Nanobody substitutions at the surface of zeste

Our target is regulatory protein zeste from Macrosiphum euphorbiae, possibly a single domain of it: MSCEKRKKSQSVTNDQKTAMVDFLNNHSDLLKGKHSATFTKHIAAKQWQELTDLLNSIPGPIKYWKAWRRVRTNKLKFILKRIFMIDEIGNDDI

Our starting binder is this nanobody: DVQLVESGGGVVQPGGSLRLSCVASGYTSSIASMGWYRQAPGKEREKVAHIYYLDYKLYADSAKGRFTISRDESKNTVYLQMNSLRPEDTAAYYCRAYDRYGNGDYWGQGTLVTVSS

This is the structural model for those sequences.
């Protein structure tokens, strides 16, 4: 017996993916996930919230910041590594 | 409710310029983003340019390098500067706004742009 547990979910749109890549291109410390004297946990949290507000203003699914961070890691990892020439994506330890 | 009113359309020669304006009124605090679409006779409506949170902008390929979208938040107004106009830019231009929660959208009545020699 099938059960209707959820409404159909939206997929992340290409415009949202493009916006995430563009934002991270201008906020490279957020990609690396390492904190420093000038890039603190507090600053990183603010930037994630700004990115979340941006992505939620573009037609597509609405997500909280941790869910958007998972999109970066799971959906965009290969693209971001190639574009920004990095070996790993940060912030998985928080 | 949000109302959108476009202006600035007209007739211009190829290579000319026009600046479109879209003024939002009503419940404007609900607006998350605004932009421009166009529809030529016999064609489907297509996105031209859109401005999102943090002034993030996306353009259609046909508009890149020639059109610039901008916003004056103090006047609840979005502009489309159109340069190097071509006959294929002839269309009705419509302002569109999305609400903050993605559940509704709003359209203006349109402004006509004609590019002809």
């Amino acid at each position: 017996m099938s059960c209707e547990k959820r409404k159909k979910s939206q997929s992340v749109t290409n415009d949202q993916k493009t916006a995430m890549v563009d934002f991270l291109n201008n906020h490279s410390d957020l990609l690396k996930g390492k904190h420093s004297a000038t890039f603190t946990k507090h600053i990183a949290a603010k930037q994630w919230q700004e990115l979340t507000d941006l992505l939620n203003s573009i037609p597509g699914p609405i997500k909280y910041w941790k869910a958007w961070r998972r999109v970066r890691t799971n959906k965009l990892k290969f693209i971001l590594k190639r574009i920004f020439m990095i070996d790993e994506i940060g912030n998985d330890d928080i | 409710d949000v109302q959108l009113v476009e202006s600035g359309g007209g007739v211009v020669q190829p290579g000319g310029s026009l600046r479109l304006s879209c003024v939002a009124s009503g419940y404007t605090s609900s607006i998350a983003s605004m932009g421009w679409y166009r529809q030529a006779p016999g064609k489907e409506r297509e996105k031209v340019a859109h401005i999102y949170y943090l002034d993030y902008k996306l353009y259609a390929d046909s508009a890149k390098g020639r059109f610039t979208i901008s916003r004056d938040e103090s006047k609840n107004t979005v502009y489309l500067q159109m340069n190097s106009l071509r006959p294929e830019d002839t269309a009705a231009y419509y302002c569109r706004a999305y609400d903050r929660y993605g559940n509704g959208d709003y359209w203006g009545q349109g402004t006509l742009v004609t590019v002809s020699s």

The site on the target is a helical surface, including Asp15, Ala19, Asp22, Glu50, Asp53, Leu54 and Ser57, with an adjoining loop from Ile58 to Ile62. The binder's CDR2 lies against the helices, CDR1 meets Ser57, and CDR3 reaches Pro59. Every structure and outcome here is a computational prediction, and none comes from an assay. Numbering runs sequentially along each chain, without an antibody scheme. Each trial alters the binder and is compared with the incumbent, the best design so far.

We begin in CDR1 with A32G, which brings no predicted gain and no loss. Binder Ala32 rests against target Ser57, and glycine, lacking the methyl group, gives that up. The pose shifts, and binder Ser33 loses its hydrogen bond to the Ser57 backbone. These contacts seem dispensable here, and the starting design remains the incumbent.

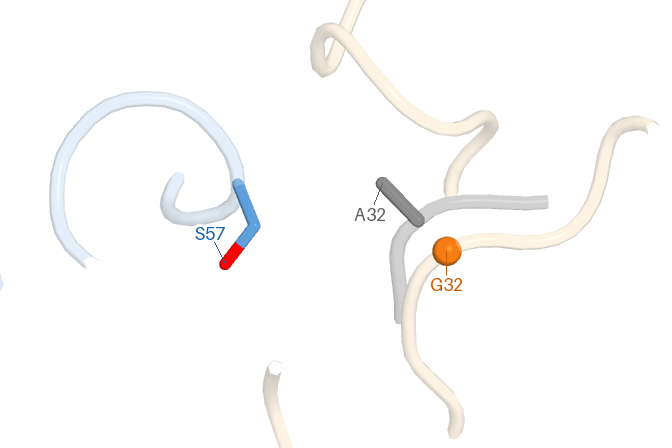
A32G beside target Ser57, with the old side chain gray, the new one orange and the target's residues blue. In every panel, a dashed line is a polar contact in that particular model; the text goes by what most predictions agree on, which may be fewer bonds.

Here is the call for A32R: predicted binding is flat. The long arginine only grazes target Ser57, where alanine packed. The Ser33 hydrogen bond goes again, while binder Tyr56 picks up target Ile58. Position 32 appears tolerant, but we keep alanine.

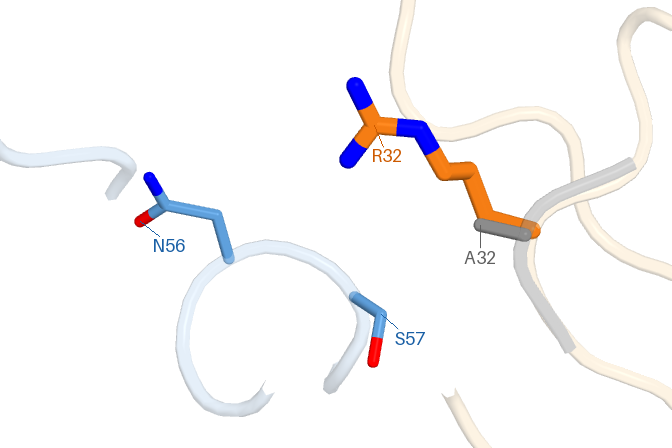
A32R with target Asn56 and Ser57.

With Y56F and Y98D together, predicted binding weakens sharply. In the incumbent, CDR2's Tyr56 lies against target Ala19, Asp22 and Leu54 and hydrogen-bonds to Asp22, while CDR3's Tyr98 covers target Pro59. The variant cannot be placed reliably. It loses a hydroxyl at one position and trades a ring for a charge at the other, and we cannot divide the blame.

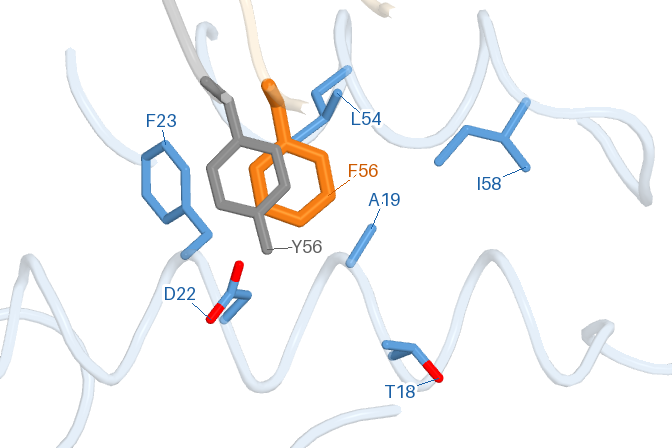
Y56F among target residues including Ala19, Asp22 and Leu54.

Next is the binder carrying L54G, which is predicted to outperform the incumbent. The binder's own Leu54, in CDR2, packs against target Glu50, whereas glycine makes no lasting contact. A greasy side chain may be a poor neighbor for that carboxylate, or glycine may let the loop bend more comfortably. We carry L54G forward.

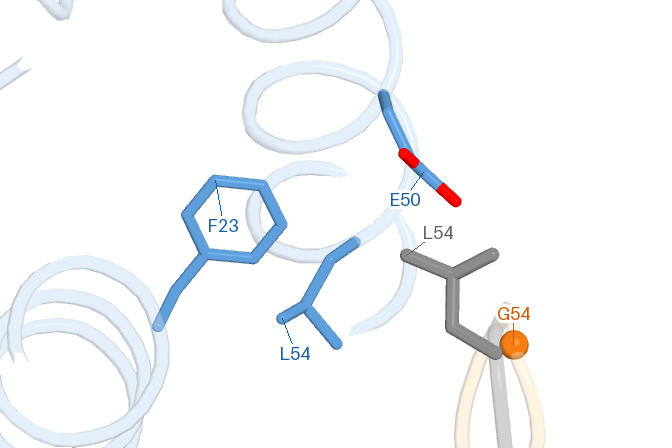
L54G with target Phe23, Glu50 and Leu54.

Relative to that new incumbent, N103Q is predicted to bind better. Binder Asn103, in CDR3, only brushes target Glu4, and the longer glutamine has no persistent partner on the target. The contacts do not explain the gain, but N103Q stays in.

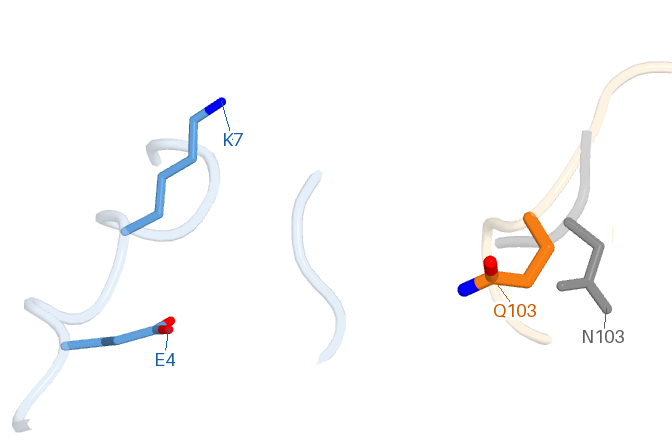
N103Q with target Glu4 and Lys7.

The next variant adds Y53H and R100A, and it is the stronger predicted binder. In CDR2, His53 preserves the tyrosine's packing on target Asp53 and Leu54 and its backbone hydrogen bond to Ser57. It also hydrogen-bonds to target Glu50, a natural partner for an imidazole NH. In CDR3, Arg100 skimmed target Ile62, and alanine skims Asn56 and Ile62. The pose shifts, and binder Arg96 comes onto target Pro59. The new hydrogen bond is an appealing explanation, but neither substitution is tested alone. Both join the incumbent.

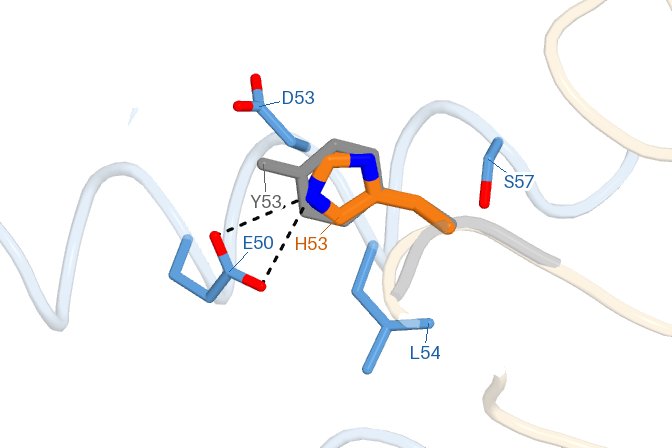
Y53H with target Glu50, Asp53, Leu54 and Ser57.

Y98P is one to drop, since it is predicted to bind far worse. By now binder Tyr98 spreads across target Ser57, Ile58 and Pro59 and hydrogen-bonds to the backbone of Gly60. Proline offers neither the broad ring nor the hydroxyl, and it constrains the backbone, which may be why no convincing pose emerges.

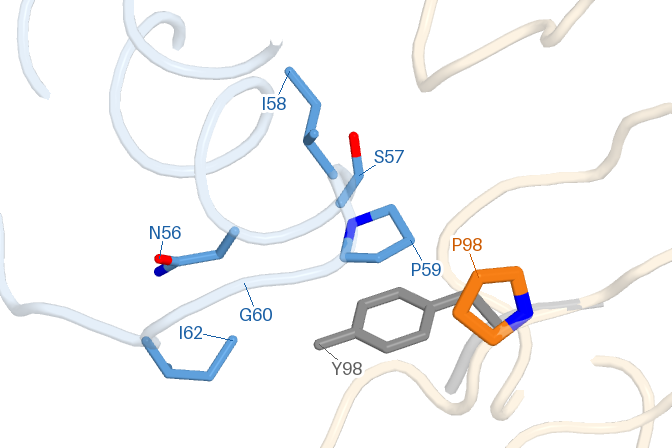
Y98P laid onto the earlier design's pose, with target Asn56 through Gly60 and Ile62.

For Y52M, the prediction is that binding is down, a long way. CDR2's Tyr52 sits against target Ser57 and Ile58, and with methionine the binder finds no dependable placement. A flexible hydrophobic chain apparently cannot stand in for the flat, rigid ring, so tyrosine stays.

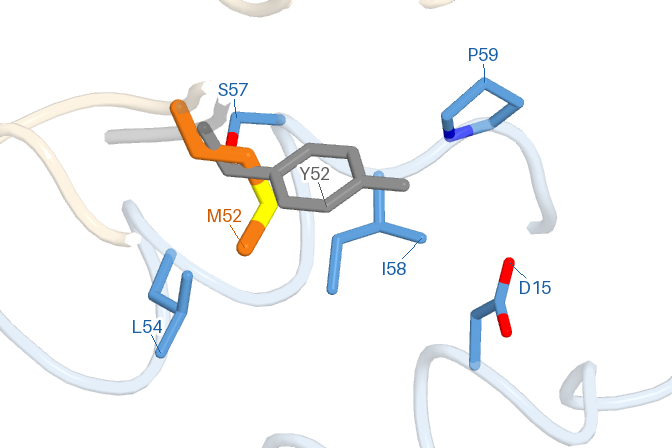
Y52M laid onto the earlier design's pose, with target residues including Ser57 and Ile58.

With Y56G, modelled binding falls steeply. The tyrosine's packing on target Ala19 and Asp22 disappears, along with its hydrogen bond. The binder takes a different pose, in which glycine just grazes target Leu54, Ser57 and Ile58. This suggests that Tyr56 helps fix the whole orientation, and we retain it.

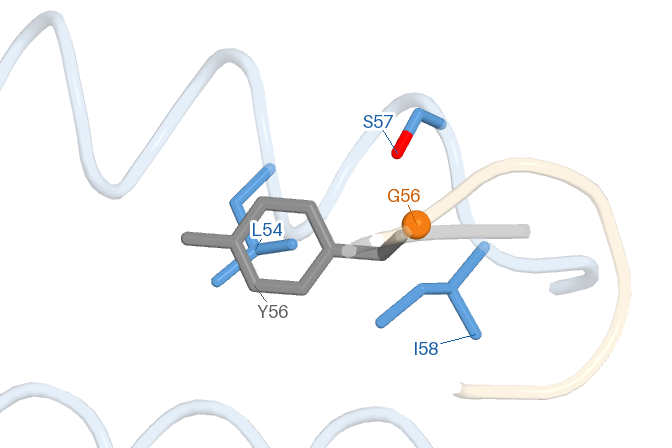
Y56G with target Leu54, Ser57 and Ile58, the old binder laid onto the new pose.

The binder carrying G54D is expected to fall far short of the incumbent. Binder Gly54 lies just within reach of target Glu50, and aspartate there leaves no trustworthy pose. Repulsion between acids could contribute, as could the loss of glycine's compactness and flexibility. We discard it.

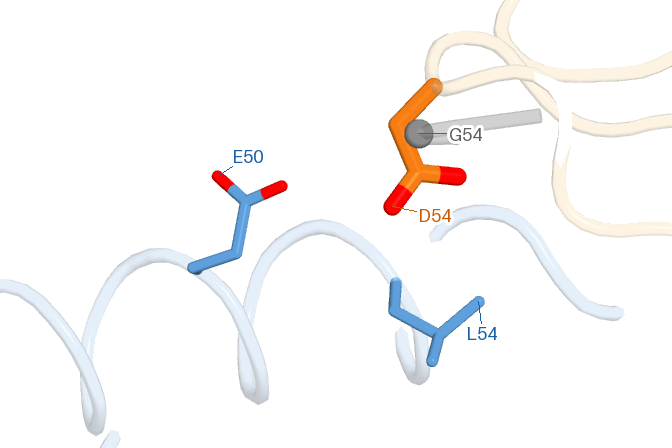
G54D laid onto the earlier design's pose, with target Glu50 and Leu54.

Compared with the incumbent, A100E is predicted to bind worse. Like alanine, glutamate only brushes target Asn56 and Ile62, and it also brushes Ser57. Elsewhere, binder Ser33 stops packing on Ser57, and Tyr98 loses its hydrogen bond to target Gly60. The cost may therefore come from disturbing other contacts, and alanine remains.

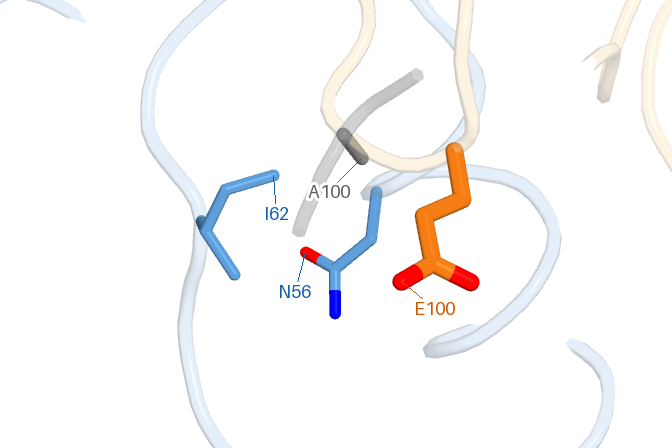
A100E with target Asn56 and Ile62.

The Y98H variant is the weaker predicted binder. Histidine still packs on target Pro59, but loses Ser57, Ile58 and the hydrogen bond to Gly60. The smaller ring seems unable to span the loop as tyrosine does, so we leave it behind.

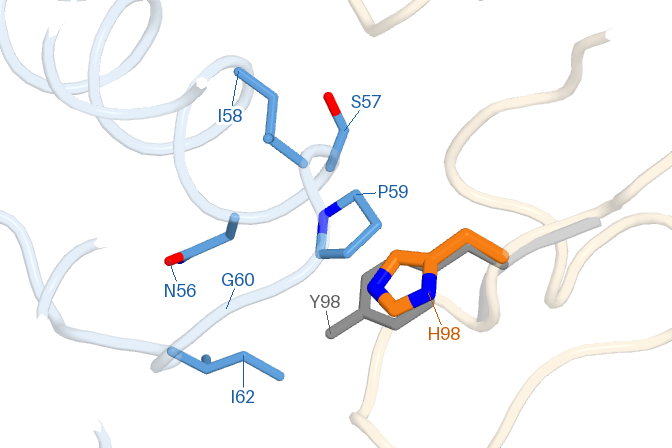
Y98H with target Asn56 through Gly60 and Ile62.

Y56R is dropped, with a much poorer binding prediction. Arginine could in principle pair with target Asp22, yet the model gives no settled pose. Charge apparently cannot replace a ring that also covers target Ala19 and Leu54.

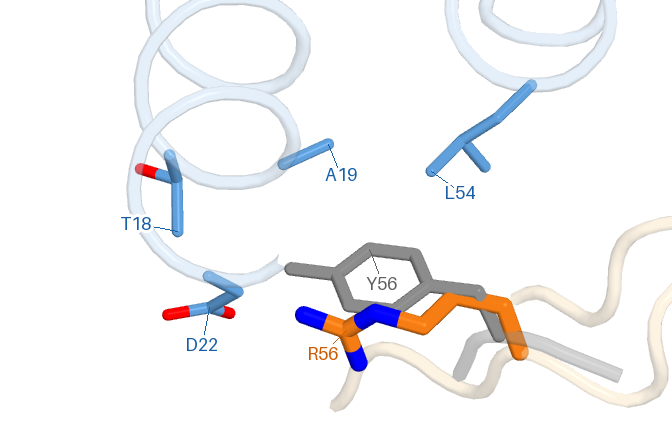
Y56R laid onto the earlier design's pose, with target Thr18, Ala19, Asp22 and Leu54.

Our call for Y56K is that predicted binding is sharply down. Lysine likewise offers target Asp22 a positive charge without the tyrosine's flat face, and again the placement is uncertain. The incumbent stands.

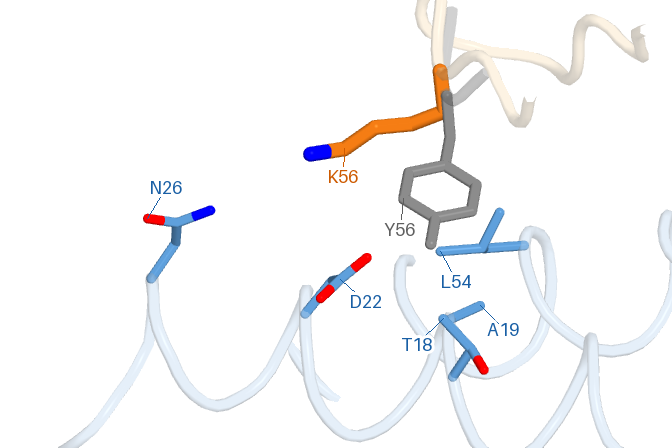
Y56K laid onto the earlier design's pose, with target residues including Ala19, Asp22 and Leu54.

With Y98R, computed binding weakens. Arginine holds on to target Pro59 but, like histidine, gives up Ser57, Ile58 and Gly60. Binder Tyr52 gains contact with Pro59 as Arg96 loses it. Reaching the proline alone seems insufficient, and we keep Tyr98.

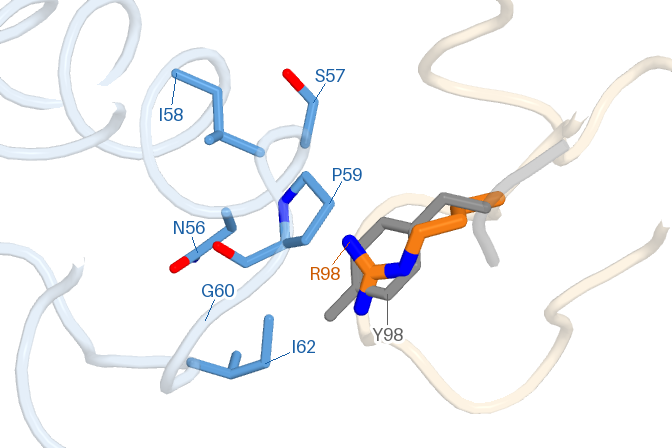
Y98R with target Asn56 through Gly60 and Ile62.

Now comes the binder carrying A32G and D105E, which roughly matches the incumbent in predicted binding. Position 105, in CDR3, has no lasting target contact with either acid. Gly32 lets go of target Ser57, as do binder Ser33 and Tyr52. Meanwhile Tyr52 gains target Pro59, and binder Tyr101 gains target Ile62. Those exchanges may balance out, and neither substitution is adopted.

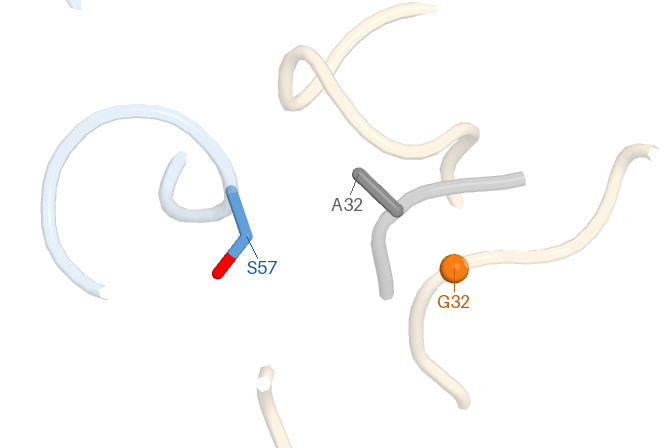
A32G with target Ser57.

Against the incumbent, the variant with Y56R and L58R is expected to bind far worse. Besides removing the tyrosine, it replaces CDR2's Leu58, which packs on target Asp15, and no credible pose results. Y56R alone already fares very badly, so we learn little about Arg58 and keep neither.

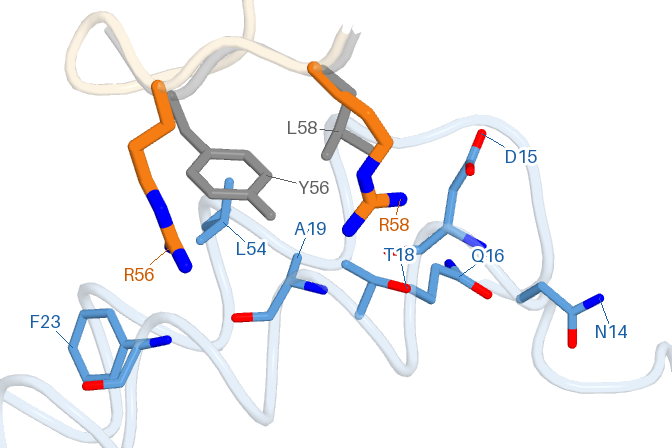
Y56R and L58R laid onto the earlier design's pose, with target residues including Asp15, Ala19 and Leu54.

The G54K variant is by far the weaker predicted binder. Lysine merely skims target Glu50, as glycine did, without forming a salt bridge, and binder Ser33 loses its packing on target Ser57. Since leucine, aspartate and lysine all trail glycine, space or backbone shape likely matters more here than charge. Glycine stays.

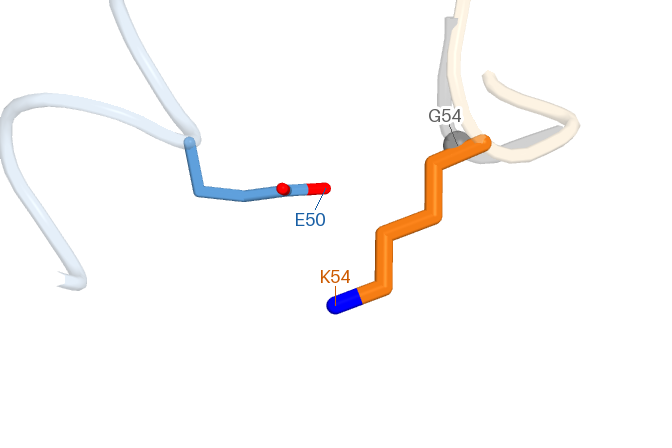
G54K with target Glu50.

Y56L is set aside, being predicted to bind much worse. Leucine is hydrophobic enough for target Ala19 and Leu54, but it is shorter than tyrosine and cannot donate a side-chain hydrogen bond to Asp22. No reliable pose appears, so hydrophobicity alone seems inadequate.

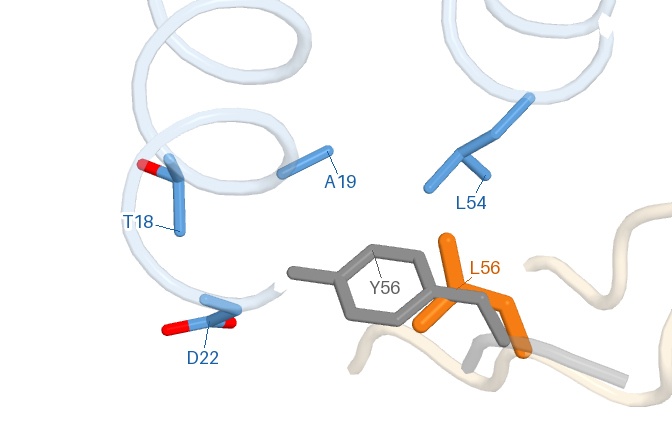
Y56L laid onto the earlier design's pose, with target Thr18, Ala19, Asp22 and Leu54.

The best design overall carries Y53H, L54G, R100A and N103Q. It is predicted to bind far better than the start, with moderate confidence in its interface, and this is its sequence: DVQLVESGGGVVQPGGSLRLSCVASGYTSSIASMGWYRQAPGKEREKVAHIYHGDYKLYADSAKGRFTISRDESKNTVYLQMNSLRPEDTAAYYCRAYDAYGQGDYWGQGTLVTVSS

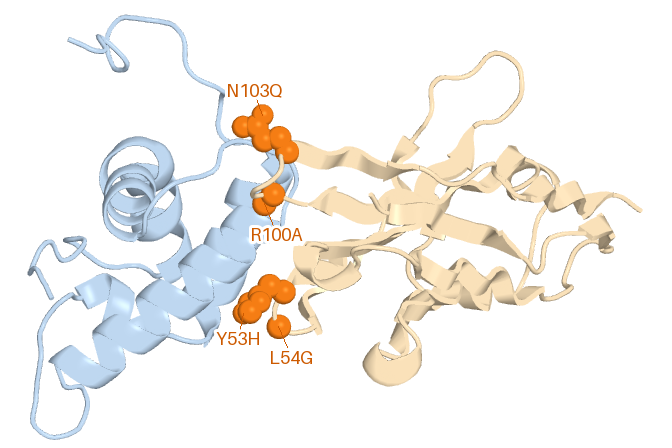
The whole final complex, target pale blue and binder pale orange, with side chains that differ from the start as orange spheres.

So what does this target want? The predictions favor tyrosines that lie across its surface. Binder Tyr56 covers target Ala19 and Leu54 while hydrogen-bonding to Asp22. Binder Tyr98 spans target Ser57 to Pro59 and hydrogen-bonds to Gly60, and Tyr52 rests on Ser57 and Ile58. Near target Glu50, the predictions favor glycine at binder position 54. They also favor His53 and Ala100 as a pair, and Gln103 for reasons the contacts leave open. Binder position 32 is forgiving. Framework Lys47, in a salt bridge with target Asp15, and Leu58 beside the same acid persist throughout the incumbents, though neither is tested alone.

The predictions argue against replacing those tyrosines, adding a side chain at position 54, or putting glutamate at position 100. Although the site is acidic, none of the lysines or arginines introduced improves predicted binding, so fit appears to matter more than simply supplying the opposite charge.